Side-chain changes in a nanobody against a CGNR zinc finger protein

The target is a zinc finger CGNR domain-containing protein from Paenibacillus: METLWSDFLNSEWHDWRRSGRSEDRLEKLTWQQWFLNHWQLTAPVPMPVEEVLAMRHFRERLHALAVKLAGGGQMEEADWQMLNEHLVQDPVTRRLSGEPGDIRLQYVPVTEDWRHVRAEIAASFSETLLHGETSRIRLCDNPDCRWFFYDDTRNRTKKYCEDKTCGNLMKVRRFRARKKAGADPSEQ

The starting binder is a 124-residue nanobody: QVQLVESGGGLVQPGGSLRLSCAASGFIFEFYSMNWVRQPPGKGLEWVSAIFFFSDFTYYADSVEGRFTIIRDNDKKMVYLQMTSLKTEDTAVYYCARVSSQSGFGPEFVFTPEGQGTQVTVSS

Structure prediction before any mutation:
């Protein structure tokens, strides 16, 4: 399942085909524009250098937390403090908006900058903690991919970010490894 | 409103070459990774190639690696597939497809053909 926090973590991309290629998408103008548009966020583009550094620092801390939770670890006070550091950076005001028959309560950020974007990412992760299950925070079982996802399957059985990409690749790799290791003990 | 118009197919002999084109409109082209998929006779869709929206990274199915080249032109809103060393197994209807996810490829992303496709027939 695609989430704001997982799309943010996945801005550090690794070639799932083991080519050794990787890419930090945070510094790419087109990725910044896509990310803001996709998640309906507003911030200055191109991202200012100071904000690139701040975003990378936040990504690193959130990545460590997500890896810990995916491995069965528990939330600690320092983790809550880290999320709160980002949540409090963007105060909001409240207003009613819309038209008759479609009026809603909106939370309006005081500023539209990358601090607000980080606050929204932290809020997205917090929603997963509050309304989801931390055991569903997963890292793709293809070690070359390193893609985060939220496992929304009924039995928490999703191993790979995409069955037809990493899933197929890993099935082929396991098949070839059995053939090499066993002089084909089963021909299965 | 969204339109993907494939063209450039035809009949060629094995070892021949073709260049397919895909004209895109009705969406923010630069925010989509573009893919070629194909449907061989009597078979389902199979993924052929991808090109990312934020870089020049390209990917190919094993069966076409080294023979096909995907190219995009953001100014003209075009995607191309340069095919060389064609084989009879490459016979299919070819479609271009768009993917908004940052993973950027694969037939499991919302691959509903949005255009009519273009027929490539490789026969001797």
């Amino acid at each position: 399942m695609e989430t704001l926090w997982s799309d943010f973590l996945n801005s550090e991309w690794h070639d799932w085909r083991r080519s050794g290629r990787s890419e930090d998408r945070l510094e790419k103008l087109t990725w910044q524009q896509w990310f803001l548009n996709h998640w309906q966020l507003t911030a200055p583009v191109p991202m200012p250098v100071e904000e690139v550094l701040a975003m990378r620092h936040f990504r690193e801390r959130l990545h460590a937390l997500a890896v810990k939770l995916a491995g069965g670890g528990q939330m600690e006070e320092a983790d809550w403090q880290m999320l709160n550091e980002h949540l409090v950076q963007d105060p909001v005001t409240r207003r009613l908006s819309g038209e008759p028959g479609d009026i809603r309560l909106q939370y309006v950020p005081v500023t539209e900058d990358w601090r607000h974007v980080r606050a929204e990412i932290a809020a997205s992760f917090s929603e997963t903690l509050l309304h989801g299950e931390t055991s569903r925070i997963r890292l793709c079982d293809n070690p070359d991919c390193r893609w985060f996802f939220y496992d929304d399957t009924r039995n928490r059985t999703k191993k790979y970010c995409e069955d037809k990409t990493c899933g197929n690749l890993m099935k082929v790799r396991r098949f070839r490894a059995r053939k090499k290791a066993g002089a084909d003990p089963s021909e299965q | 409103q969204v339109q993907l118009v494939e063209s450039g197919g035809g009949l060629v002999q094995p070892g021949g070459s073709l260049r397919l084109s895909c004209a895109a409109s009705g969406f923010i082209f630069e925010f989509y990774s573009m893919n070629w998929v194909r449907q061989p006779p009597g078979k389902g869709l199979e993924w052929v190639s991808a090109i990312f929206f934020f870089s020049d990274f390209t990917y190919y199915a094993d069966s076409v690696e080294g023979r096909f080249t995907i190219i995009r032109d953001n100014d003209k809103k075009m995607v191309y597939l340069q095919m060389t060393s064609l084989k009879t197994e490459d016979t299919a209807v070819y479609y271009c497809a768009r993917v908004s996810s940052q993973s950027g490829f694969g037939p499991e992303f919302v691959f509903t053909p949005e255009g009519q496709g273009t027929q490539v027939t490789v026969s001797s």

The site is rich in tryptophan. A helical stretch of the target presents Arg25, Thr30, Trp31, Gln33, Trp34 and Asn37, which meet the binder's Phe31, Phe53 and Phe54. Target Trp13, on a strand, meets binder Phe52, Phe57 and Tyr59, while the nanobody's long third binding loop reaches target loops bearing Trp16, Trp147 and Thr165. Numbering runs sequentially along each chain and follows no antibody scheme.

All structures and binding effects here are computed, not measured. Each step mutates the current lead, the best design so far, and is compared with it.

Step 1 changes binder serine 103 to histidine, and predicted affinity for the target increases. The serine rests only against target Trp147. Histidine keeps that contact, reaches the target's Trp16, Cys161 and Thr165, and forms a hydrogen bond to Trp13 and a backbone hydrogen bond with Trp16. Binder Glu108 also comes against target Asn168. A ring that can both pack and hydrogen bond probably suits this cluster of tryptophans. His103 is carried forward.

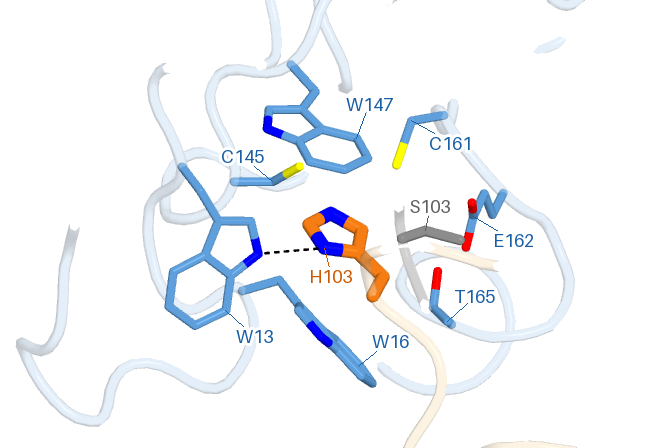
Serine 103 to histidine, with the old side chain in gray, the new one in orange, and target residues including Trp13, Trp16 and Trp147 in blue. Here and below, any dashes link polar atoms that lie close in one sampled model; only those that persist from model to model count as bonds in the text.

Step 2 changes binder phenylalanine 53 to methionine, and the variant's modelled grip on the target tightens. The phenylalanine lies against target Trp34, whereas the more flexible methionine only grazes target Thr30. With less contact than before, the interface offers no clear explanation for the gain. Met53 joins the current lead.

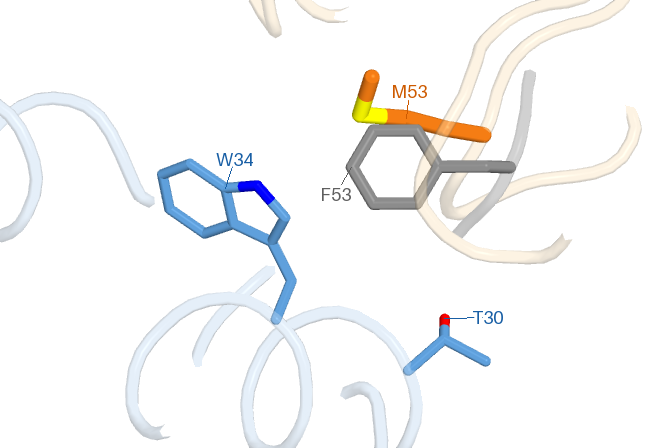
Phenylalanine 53 to methionine, beside target Thr30 and Trp34.

In step 3, with binder phenylalanine 31 changed to tyrosine and glutamine 102 to threonine, the computed complex seems more loosely bound. Tyrosine keeps contact with target Trp34 and Asn37 but loses Gln33. The shorter threonine retains the backbone hydrogen bond to target Arg25 and the contact with Trp34, but no longer reaches Trp147. Binder His103 also parts from target Thr165. Thinner packing may be the cost, though the two mutations cannot be judged separately. Neither is kept.

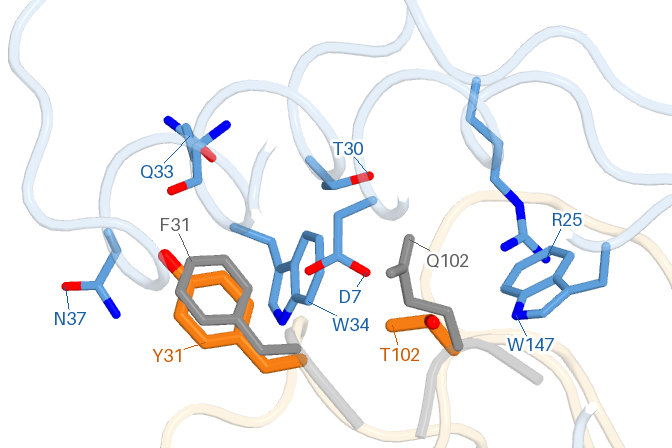
Phenylalanine 31 to tyrosine and glutamine 102 to threonine, with target Arg25, Gln33, Trp34, Asn37 and Trp147.

Step 4, binder glutamine 102 to isoleucine together with histidine 103 to serine, is predicted to yield a far looser binder. Isoleucine still lies against target Trp34 and Trp147, but the backbone hydrogen bond to Arg25 disappears. Serine keeps target Trp147 and finds a hydrogen bond to Glu162, while giving up Cys145, Thr165 and the backbone bond with Trp16. Weakening two neighbouring anchors plausibly unsettles the loop. The current lead stands.

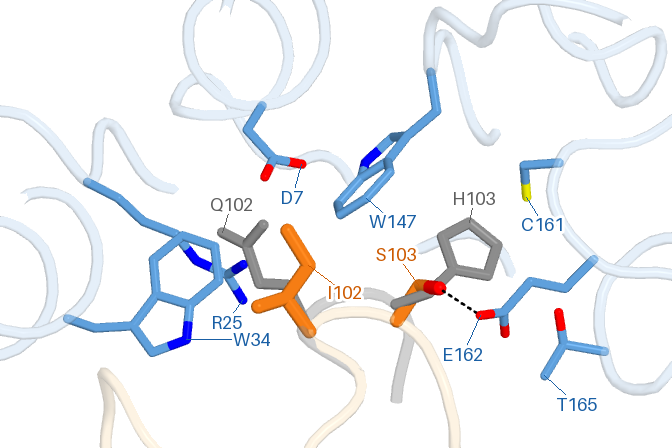
Glutamine 102 to isoleucine and histidine 103 to serine, with target Arg25, Trp34, Trp147 and Glu162.

Step 5 changes binder histidine 103 to serine alone, and predicted affinity decreases. Serine touches target Trp16 but lacks the histidine's backbone hydrogen bond there and its contacts with Cys145, Trp147 and Thr165. As step 1 suggests, serine seems too small for this space. The loss is milder than in step 4, implying that Ile102 adds a cost of its own in that pair. His103 stays.

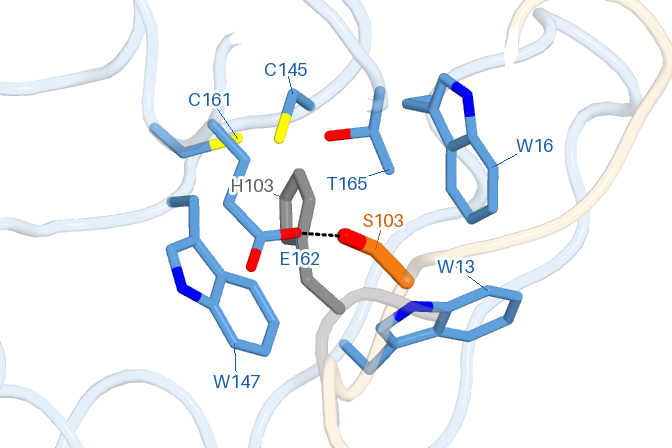
Histidine 103 to serine, among target Trp16, Cys145, Trp147 and Thr165.

Step 6 changes binder phenylalanine 54 to serine, and the modelled grip neither tightens nor loosens appreciably. The ring spans target Arg25, Thr30, Trp31 and Trp34; serine instead touches Lys28 and makes a backbone hydrogen bond to Thr30. Nearby, binder Met53 settles against target Thr30 and Trp34, and binder Asp56 forms a salt bridge with target Lys28. Binder Phe52 and Phe57 both leave target Trp13, and Phe57 also leaves Arg21. The gains may roughly offset the losses. The current lead retains Phe54.

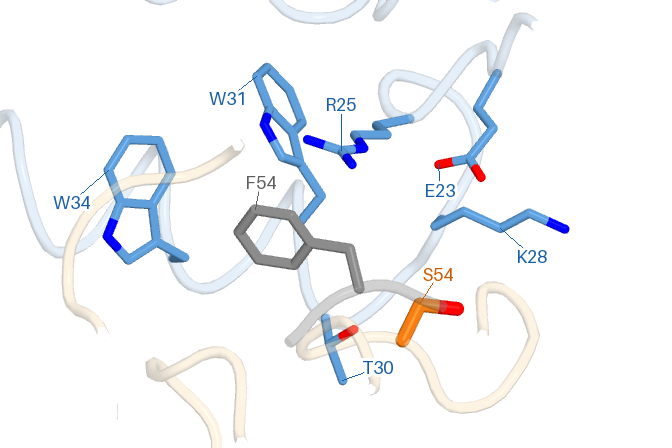
Phenylalanine 54 to serine, with target Arg25, Lys28, Thr30, Trp31 and Trp34.

In step 7, with binder tyrosine 59 changed to isoleucine and phenylalanine 109 to glutamine, the computed complex seems about as tightly bound. The tyrosine contacts and hydrogen bonds to target Asp15 and Arg21; isoleucine, lacking a polar group, leans on Arg17 instead. Glutamine preserves the phenylalanine's contact with target Lys164, and binder His103 loses target Thr165. The tyrosine's hydrogen bonds may be worth little overall, as often happens where water can replace them, although one mutation could be masking the other. The pair is set aside.

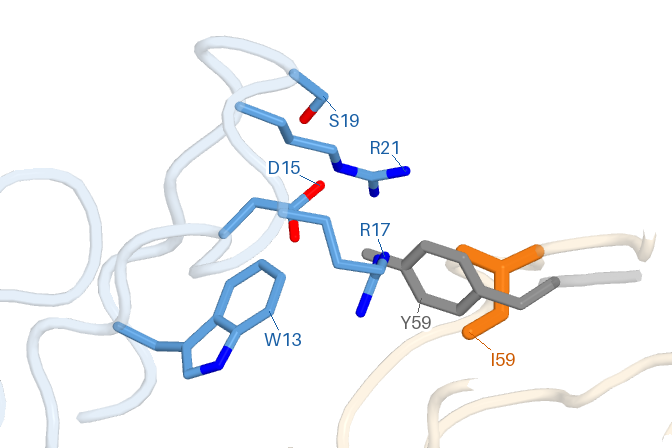
Tyrosine 59 to isoleucine, near target Asp15, Arg17 and Arg21.

Step 8, binder phenylalanine 31 to methionine, is expected to yield a looser binder. Methionine reaches target Trp34 and Asn37 but misses Gln33, and binder His103 again loses target Thr165. Both side chains are hydrophobic, so shape is the likely difference: a flat, rigid ring may cover this helix face better than a flexible chain. Phe31 remains.

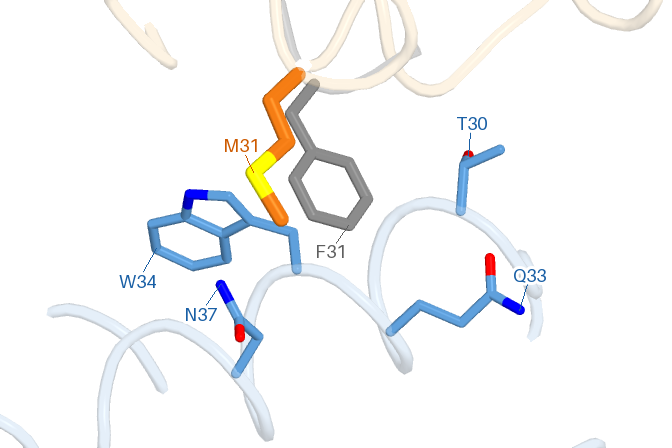
Phenylalanine 31 to methionine, beside target Gln33, Trp34 and Asn37.

Step 9 changes binder phenylalanine 52 to isoleucine and glutamine 102 to threonine, and predicted affinity rises. Isoleucine maintains the ring's contact with target Trp13. The glutamine lies against target Trp34 and Trp147 with a backbone hydrogen bond to Arg25, whereas threonine rests on Arg25 and hydrogen bonds to both Arg25 and Trp13. Binder His103 gives up its backbone bond with target Trp16. The new polar contacts may help, but Thr102 also appears in the less favored variant of step 3, where it does not form them. Its effect may depend on its neighbours, and neither mutation can take the credit alone. Both enter the current lead.

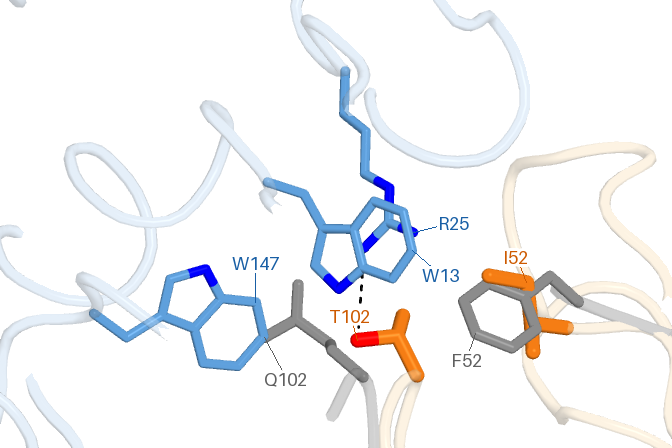
Phenylalanine 52 to isoleucine and glutamine 102 to threonine, with target Trp13, Arg25 and Trp147 and the old binder laid onto the new pose.

Step 10 tries binder phenylalanine 54 to serine in this new background, and the modelled grip loosens sharply. The ring's contacts with target Arg25, Thr30, Trp31 and Trp34 shrink to a faint touch on Thr30. Binder Ile52, Phe57 and Tyr59 lose, respectively, contact with target Trp13, contact with Arg21 and a hydrogen bond to Asp15. Binder Met53 gains target Trp31 and binder His103 gains target Cys145, but the Lys28 salt bridge of step 6 does not appear. Losing the ring seems tolerable only when the surroundings compensate well enough. Phe54 is retained.

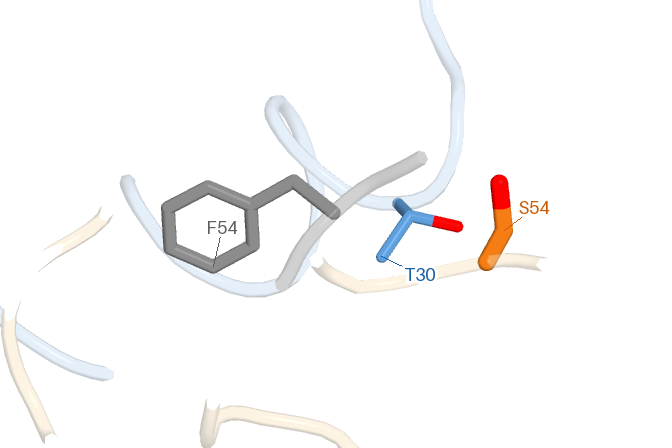
Phenylalanine 54 to serine, near target Thr30, with the old binder laid onto the new pose.

In step 11, with binder phenylalanine 57 changed to isoleucine, the computed complex seems more loosely bound. Both residues touch target Trp13, but isoleucine exchanges Arg21 for Glu23, and neighbouring binder Thr58 loses its backbone hydrogen bond to target Arg21. Aromatic rings pair well with arginine, so the phenylalanine may help position that side chain for the bond. The mutation is dropped.

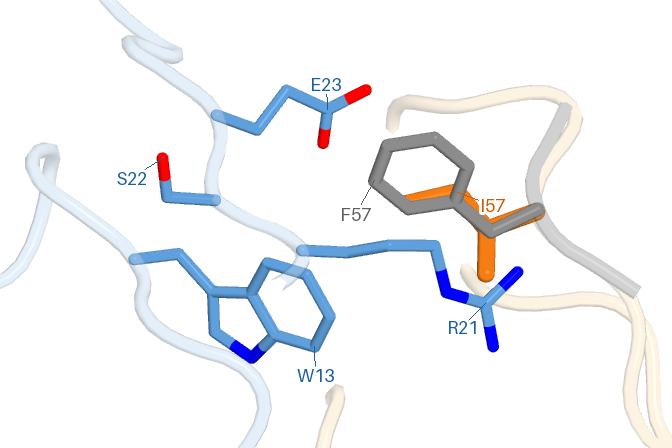
Phenylalanine 57 to isoleucine, with target Trp13, Arg21 and Glu23.

Step 12, binder phenylalanine 31 to aspartate with phenylalanine 109 to arginine, is predicted to yield a much looser binder. Aspartate keeps only Trp34 of the ring's target partners. Where Phe109 sits against target Lys164 and Thr165, arginine merely brushes them, along with Glu162 and Asn168. Binder His103 gains target Cys145 but loses its hydrogen bond to Trp13. Charged groups are costly to withdraw from water, and neither finds a salt bridge here, which may compound the lost packing. Their separate shares are unknown, and both are discarded.

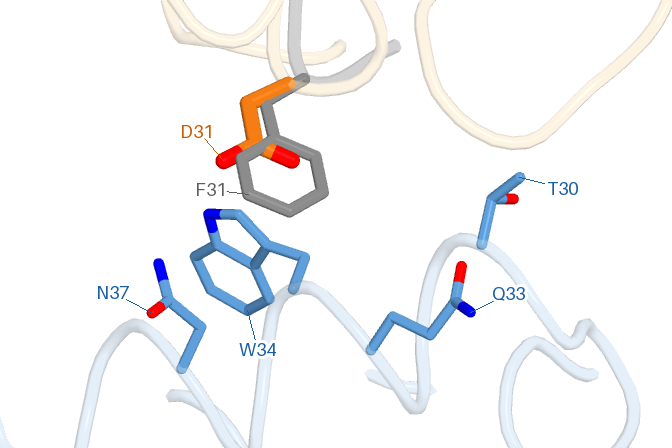
Phenylalanine 31 to aspartate, beside target Gln33, Trp34 and Asn37.

Step 13 changes binder histidine 103 to glutamate, and predicted affinity falls steeply. The histidine hydrogen bonds to target Trp13 and nestles among Trp13, Trp16, Trp147 and Thr165; glutamate touches only Trp147. Binder Ser101 also loses its hydrogen bond to target Glu162. The missing ring probably matters, and a negative charge near Glu162 may add repulsion. The current lead keeps His103.

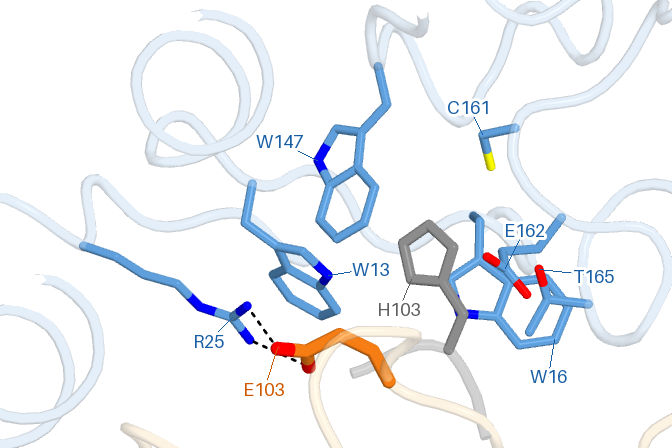
Histidine 103 to glutamate, among target Trp13, Trp16, Trp147, Glu162 and Thr165.

Step 14 changes binder phenylalanine 31 to leucine, and the modelled grip loosens greatly. Leucine holds on to target Trp34 but reaches neither Gln33 nor Asn37. It loses the same partners as aspartate despite being hydrophobic, suggesting that this position needs breadth across the helix as well as a nonpolar surface. Phe31 stays.

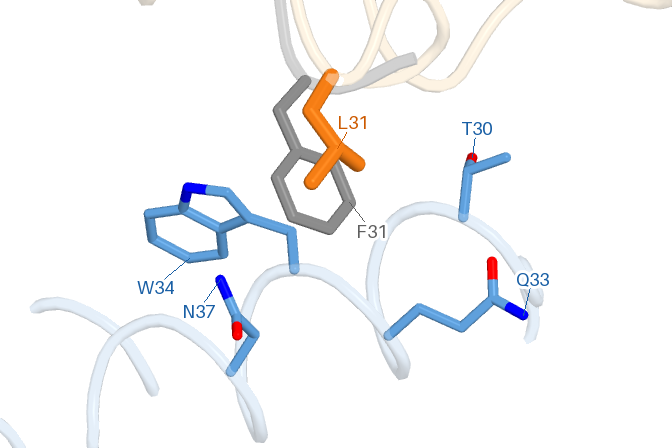
Phenylalanine 31 to leucine, beside target Gln33, Trp34 and Asn37.

In step 15, with binder threonine 58 changed to glutamine, the computed complex seems about as tightly bound as before. Either residue hydrogen bonds to target Arg21 through its backbone, which probably explains why swapping the side chain matters little. The mutation is not carried forward.

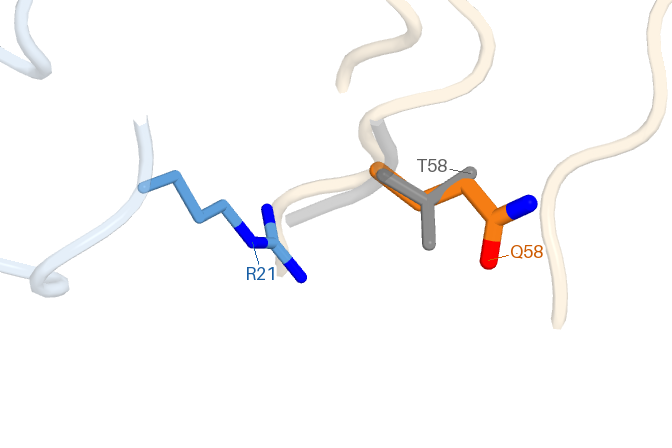
Threonine 58 to glutamine, next to target Arg21.

The best design overall comes from step 9 and carries phenylalanine 52 to isoleucine, phenylalanine 53 to methionine, glutamine 102 to threonine and serine 103 to histidine. It is predicted to bind far better than the start, and its interface is modelled with confidence.

Its sequence is: QVQLVESGGGLVQPGGSLRLSCAASGFIFEFYSMNWVRQPPGKGLEWVSAIIMFSDFTYYADSVEGRFTIIRDNDKKMVYLQMTSLKTEDTAVYYCARVSSTHGFGPEFVFTPEGQGTQVTVSS

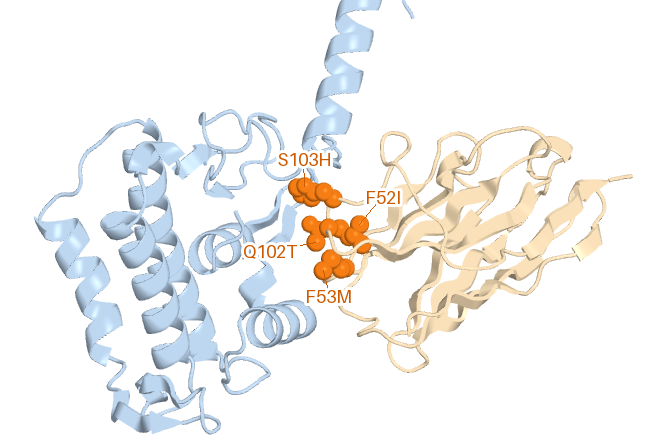
The whole final complex, with the target in pale blue, the binder in pale orange and the side chains that differ from the start as orange spheres.

Against this target, the predictions favor flat rings at a few binder positions. Phe31 covers target Gln33, Trp34 and Asn37, Phe54 spans target Arg25, Thr30, Trp31 and Trp34, and Phe57 bridges target Trp13 and Arg21. His103 combines packing with a hydrogen bond among the target's Trp13, Trp16 and Trp147. Rings are not needed everywhere: methionine is preferred at binder position 53, and isoleucine at 52 is favored in combination with a small, polar threonine at 102. Position 58 accepts glutamine, and 59 and 109 tolerate the joint change to isoleucine and glutamine.

The predictions argue against serine or glutamate at binder position 103, methionine or leucine at 31, isoleucine at 57, and the charged pair at 31 and 109. They also caution against isoleucine at 102, tried only beside Ser103, and against serine at 54, which is neutral in one background and very costly in the best one.